# Design review: a minibinder against a HigA family antidote protein

The starting design is a 76-residue minibinder that lays a three-stranded sheet against its target, a HigA family addiction module antidote protein from Acidobacteriota.

Target: MVMQEGNIQRRVRPTHPGAVLRHMLEELTTDERDQFATLTPKELAKRLGVPARAINELIHERRAMTADMAIRLSRVFKTTPDIWMNLQKAVDLWDAAQANKNQYAKLRPIAA

Starting design: MELTKDERELLKKIAKSGELPAVVRNSEKIREILKKAFEKIGINPEKDIYAVIPDGDWIVIELTEEGMEKVKEAVS

Predicted structure:
Amino acid sequence: MVMQEGNIQRRVRPTHPGAVLRHMLEELTTDERDQFATLTPKELAKRLGVPARAINELIHERRAMTADMAIRLSRVFKTTPDIWMNLQKAVDLWDAAQANKNQYAKLRPIAA
Amino acid sequence: MELTKDERELLKKIAKSGELPAVVRNSEKIREILKKAFEKIGINPEKDIYAVIPDGDWIVIELTEEGMEKVKEAVS
Repeated sequence: MVMQEGNIQRRVRPTHPGAVLRHMLEELTTDERDQFATLTPKELAKRLGVPARAINELIHERRAMTADMAIRLSRVFKTTPDIWMNLQKAVDLWDAAQANKNQYAKLRPIAA
Repeated sequence: MELTKDERELLKKIAKSGELPAVVRNSEKIREILKKAFEKIGINPEKDIYAVIPDGDWIVIELTEEGMEKVKEAVS
């Protein structure tokens, strides 16, 4: 398996890390092989030691992924923290580029 | 080549993600199934894949619209 970070020009907004978290919760819920297959946002928040509001806002993409949350999630889901932060970075760059396209187009590099 | 049962089931999971990235468990077996399934249905990494990121226990898979259409057609 080759890890792909695409050189493909994006035509759509990159995926918010909350959507990935939501899908991980859905994958755990639908995996009948796991005795505790149902993991609600409330139960996840309890495991993480955070308010349930933090998880609910994150999975609905109303809250940004932070380094603190990325580290907590990496322990519970056995990921790196980096995947969470990289997803947030891509969204932030996309959102800024869409919102300020004309402002950024005026910027010029420093002369060599 | 014909999709095996495991390959078809993995592609069905990916098709269910819709517009959002698919998230599947990460193992050597699943990575091999994914590779073979994508080869069999003609996934072109340069046109059909935004990202395939194995990370710990998980693989995050983000396809372009064209890549997702290939997957959906293969399992329809």

On the binder's third strand, W58 sits among target M24, E27, L28 and F77, V60 meets target V20 and I83, and E62 pairs with target R10. The second strand follows the target's N-terminal segment through binder Y50 and V52, then reaches target T80 through binder D55.

All structures and outcomes here are computed from models of the interface, not measured. Each variant is compared with the baseline, the best design so far, and substitutions always refer to the binder.

## 1. R31T+W58Y+E62A

Engineered into the baseline, R31T+W58Y+E62A is predicted to loosen binding sharply, and no reliable pose emerges. Binder R31 only grazes target M1, but tyrosine shrinks the ring in the W58 pocket, and alanine cannot keep the E62 salt bridge to target R10. Either loss could be responsible.

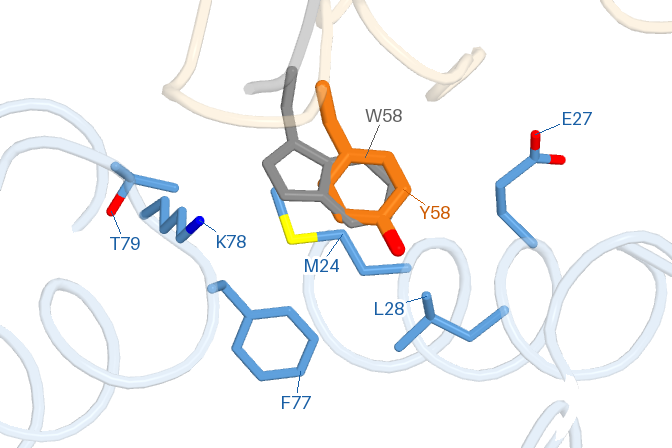
W58Y, laid onto the earlier design's pose near target M24, E27, L28 and F77, with the old side chain gray, the new one orange and target residues blue. Only one of the repeated predictions is pictured each time, with dashes for its possible hydrogen bonds; only those that persist from model to model count as bonds in the text.

## 2. N44E+Y50F+V52G

The N44E+Y50F+V52G variant looks like a much worse binder than the baseline, with no dependable predicted pose. Binder N44 has no steady contact to lose. Y50F removes a hydroxyl near target I8 and R10, while V52G removes the side chain resting on target M1. Glycine may also make the strand too flexible, though the effects cannot be separated.

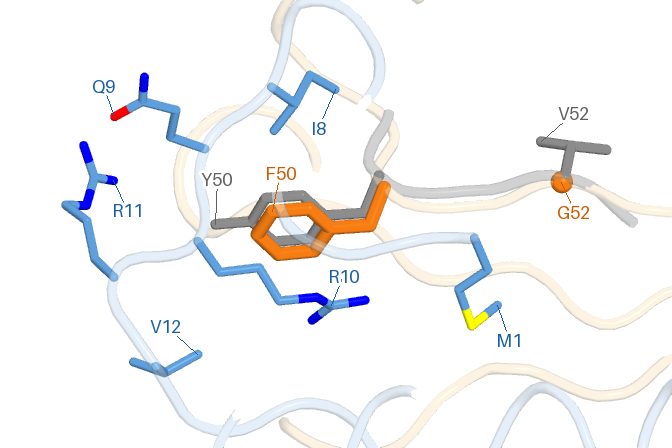
Y50F and V52G beside target M1 and I8 through V12.

## 3. D55A

Judged against the baseline, D55A confers diminished predicted binding. The aspartate hydrogen-bonds to the side chain and backbone of target T80 and lies against T79 and I83. Alanine keeps only the I83 contact, suggesting that this spot needs a hydrogen-bond acceptor.

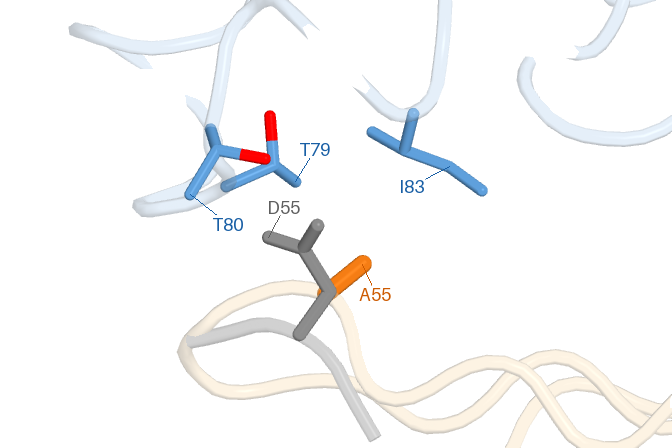
D55A near target T79, T80 and I83.

## 4. K13E+L20F+L34K

Built into the baseline, K13E+L20F+L34K is expected to loosen binding. In the first helix, K13E turns a salt bridge with target E27 into a meeting of like charges. Binder F20 loses the leucine's contact with target H23, and binder K34 no longer rests on target M1. Repulsion is a plausible cause, but all three substitutions give something up.

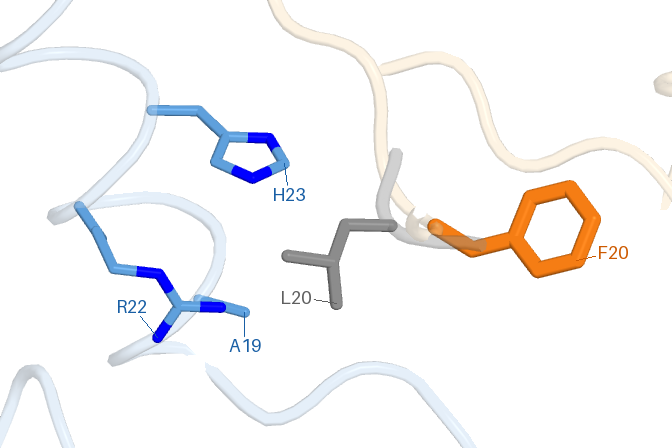
L20F near target A19, R22 and H23.

## 5. Y50W

The Y50W variant is modelled as a worse binder than the baseline. Tryptophan keeps target R10 but trades I8 for Q9, and the backbone hydrogen bonds from this strand to target G6 and Q4 disappear. The larger ring probably shifts the target's N-terminal segment.

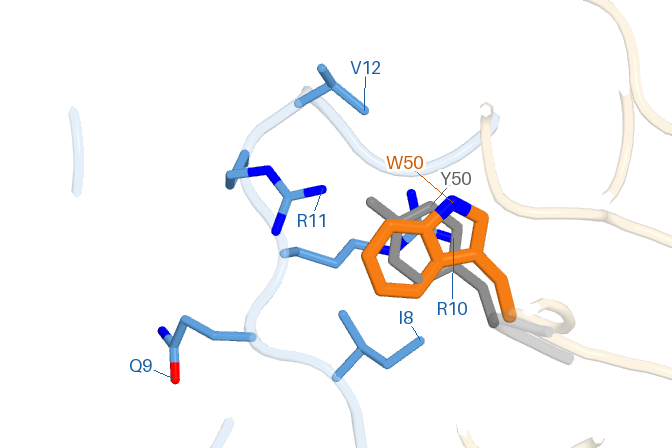
Y50W beside target I8 through V12.

## 6. Y50L

Against the baseline, Y50L greatly diminishes predicted binding, leaving the placement uncertain. Leucine is hydrophobic but has neither tyrosine's flat face nor its polar tip, so greasiness alone seems insufficient beside target I8 and R10.

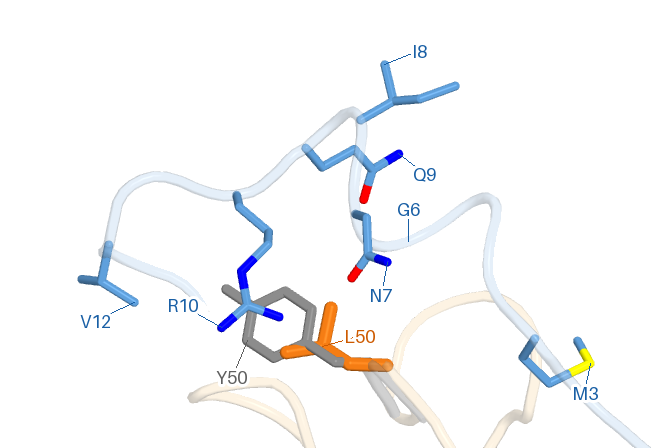
Y50L near target G6, I8, R10 and V12.

## 7. Y50Q+A51Y+V60I

Introduced into the baseline, Y50Q+A51Y+V60I loosens computed binding. Binder Q50 keeps target R10 and hydrogen-bonds to the I8 backbone, but loses the bond to G6. Binder Y51 only brushes target R10 and L87, and binder I60 keeps target I83 while losing V20. A pose survives without a ring at position 50, but the new contacts apparently fail to repay the losses.

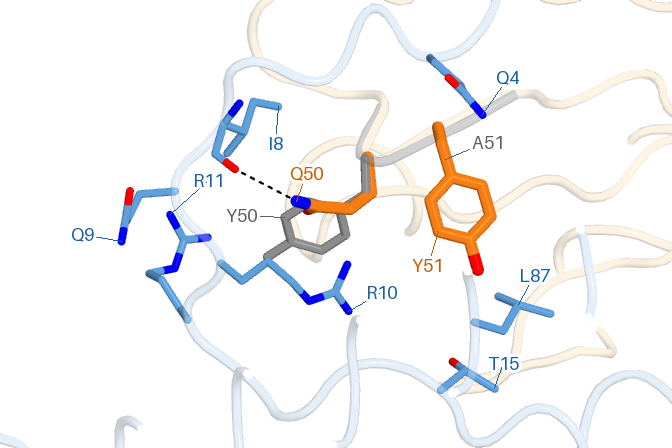
Y50Q and A51Y near target Q4, I8, R10 and L87.

## 8. K47F+V60G+E62D

The K47F+V60G+E62D variant looks far weaker than the baseline in prediction, and its pose is unresolved. Binder K47 is peripheral. Glycine removes the V60 side chain from target V20 and I83, while aspartate keeps the charge of binder E62 but shortens its reach toward target R10. The two strand substitutions are the likelier causes.

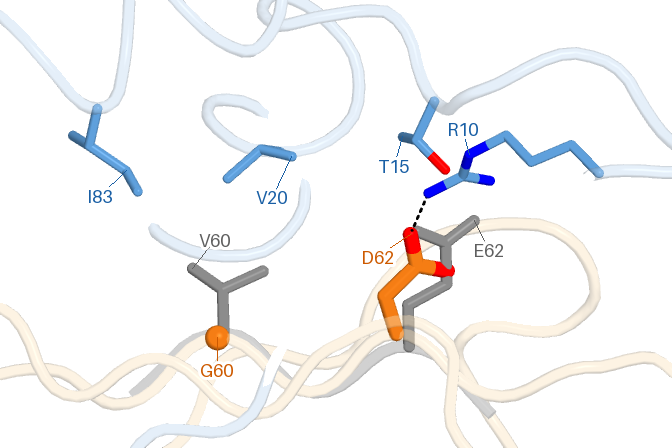
E62D and V60G near target R10, T15, V20 and I83.

## 9. K47A

Judged against the baseline, K47A confers essentially no change in predicted binding. Lysine and alanine both just skim target I8, so this loop side chain appears dispensable. The baseline keeps K47.

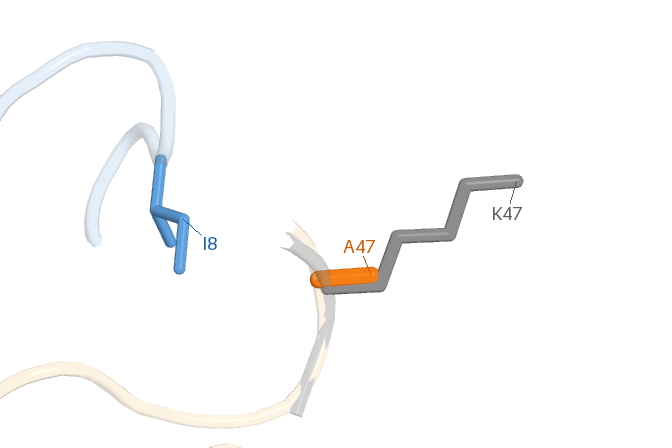
K47A beside target I8.

## 10. W58F

Engineered into the baseline, W58F is predicted to loosen binding severely, with no trustworthy pose. Tryptophan spans target M24, E27, L28 and F77 and hydrogen-bonds to the F77 backbone. Phenylalanine is smaller and lacks the ring NH, so aromatic character alone seems inadequate.

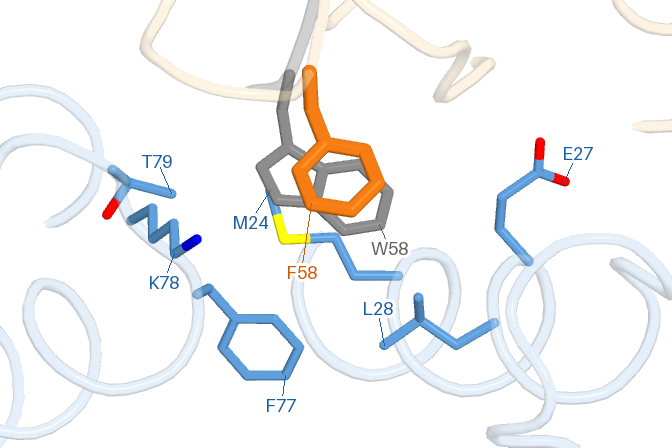
W58F near target M24, E27, L28 and F77.

## 11. W58R

The W58R variant looks like a far worse binder than the baseline, again without a credible modelled pose. Arginine can donate hydrogen bonds and might pair with target E27, but it brings a flexible, charged chain to a largely nonpolar pocket. The site probably needs tryptophan's breadth and donor together.

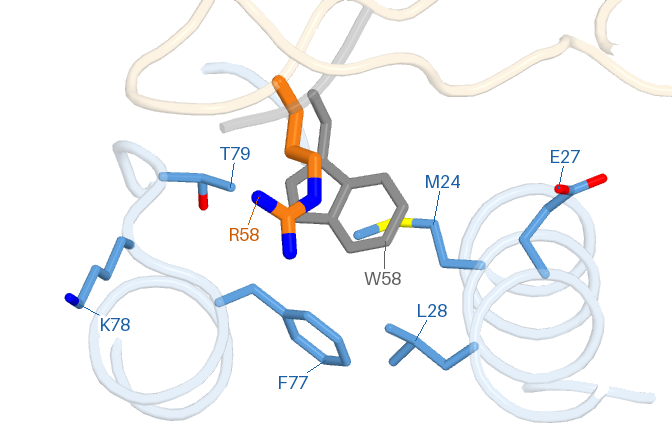
W58R near target M24, E27, L28 and F77.

## 12. L34E+P45Q+K47Y

Compared with the baseline, L34E+P45Q+K47Y leaves predicted binding about the same. Binder E34 gives up target M1, binder Q45 only grazes target G6, and binder Y47 now rests on target I8. The binder's V52 backbone bond to target Q4 and V60 contact with target I83 also lapse. These changes are either minor or offsetting, and none is carried forward.

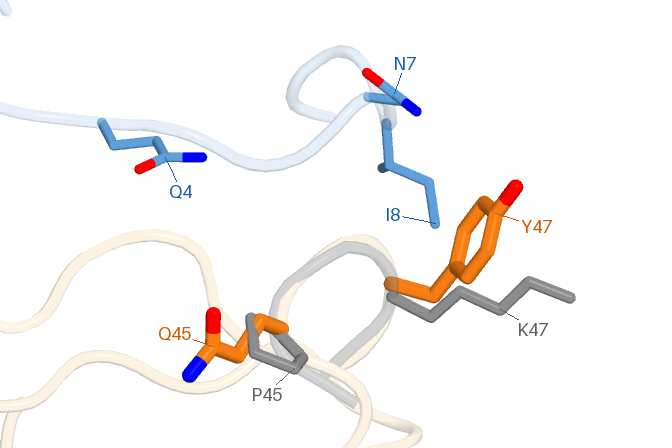
P45Q and K47Y near target Q4, N7 and I8.

## 13. S17F+P45R+V60E

Placed in the baseline, S17F+P45R+V60E is expected to loosen binding drastically, and the model finds no firm pose. Binder S17 and P45 make only glancing contacts, whereas V60E puts a charge against nonpolar target V20 and I83. That mismatch is the leading suspect, though it is not tested alone.

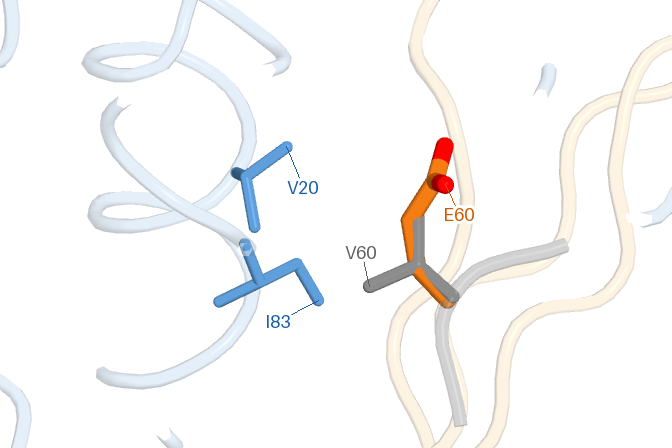
V60E beside target V20 and I83.

## 14. L20A+E46R+E62Q

The L20A+E46R+E62Q variant is modelled as a much worse binder than the baseline, with no settled pose. L20A trims the side chain touching target H23, and E62Q removes the charge facing target R10. E46R adds a positive charge at the fringe, near target I8. Every variant altering binder E62 fares badly, but always alongside other substitutions.

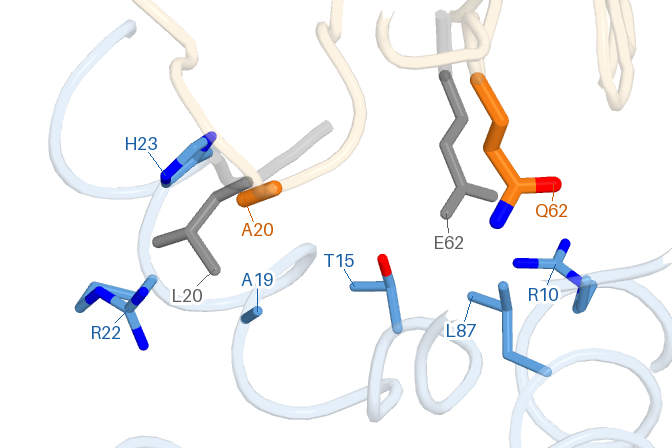
L20A and E62Q near target R10, T15, R22 and H23.

## 15. D57A

Judged against the baseline, D57A confers improved predicted binding and becomes the new baseline. This loop position keeps both its packing and its backbone hydrogen bond with target K78, so the carboxylate appears unnecessary despite the neighboring lysine. Farther away, binder Y50 picks up target V12. The local contacts do not explain the gain.

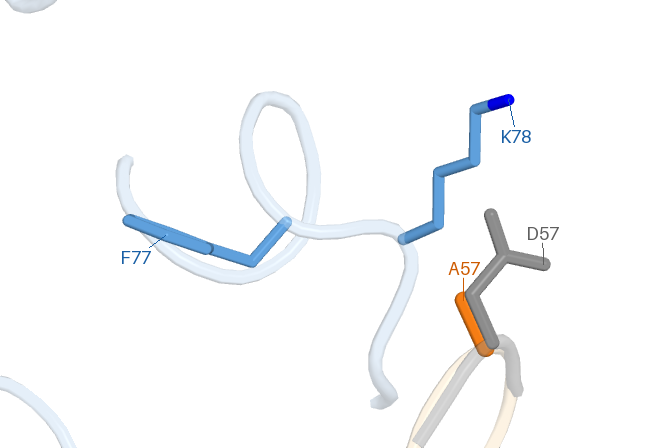
D57A beside target F77 and K78.

## 16. Y50M

Engineered into the D57A baseline, Y50M is predicted to loosen binding greatly. Here tyrosine lies against target I8, R10 and V12 and hydrogen-bonds to the R11 backbone. Methionine keeps I8 and R10 but loses the rest. Across the substitutions at this position, tyrosine's particular shape and polar tip seem to fit best.

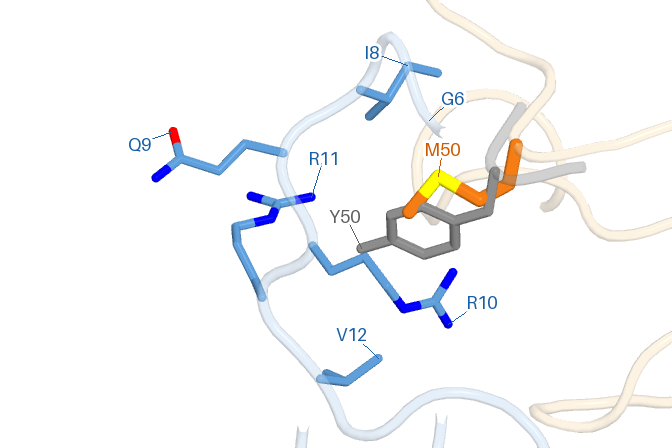
Y50M beside target G6 and I8 through V12.

## 17. E2N+P21V+V52I

The E2N+P21V+V52I variant looks like a far better binder than the baseline in prediction, and is carried forward. Binder position 2 has no steady contact before or after. Binder V21 rests on target T15 as proline does, and V52I moves a backbone hydrogen bond from target Q4 to M3.

The unchanged binder E19 gains a salt bridge with target R22 and a hydrogen bond to H23, though it also approaches like-charged target E61. Replacing the nearby proline may free its loop to make these contacts, but no variant isolates that effect.

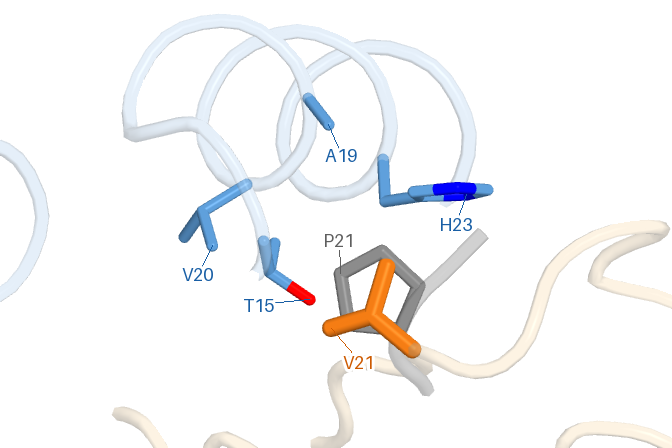
P21V near target T15, A19, V20 and H23.

## The best design and what the target wants

The best design carries E2N+P21V+V52I+D57A. It is predicted to bind far better than the start, with a confidently modelled interface.

Final design: MNLTKDERELLKKIAKSGELVAVVRNSEKIREILKKAFEKIGINPEKDIYAIIPDGAWIVIELTEEGMEKVKEAVS

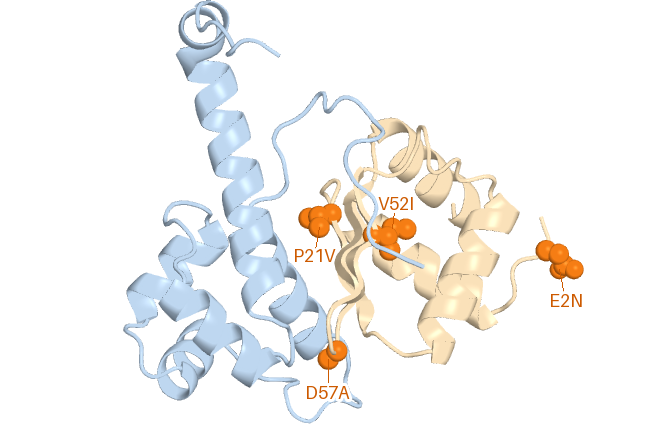
The whole final complex, with the target pale blue, the binder pale orange and side chains that differ from the start as orange spheres.

The predictions most clearly favor three binder residues: W58 in the pocket of target M24, E27, L28 and F77; Y50 along target I8 to V12; and D55 accepting hydrogen bonds from target T80. Every single substitution tried at these positions weakens predicted binding.

Combined variants give less direct support for a compact hydrophobic side chain at binder 60, facing target V20 and I83, and a glutamate at binder 62, reaching target R10 and T15. The best model also pairs binder K13, E19, R25 and E66 with target E27, R22, D34 and R11, respectively.

Alanine is favored over aspartate at binder 57, and binder V21 and I52 are supported as a set with N2. Binder 47 tolerates change. The predictions argue against glycine in the contacting strands, charge in the nonpolar sites, and an acidic side chain facing target E27.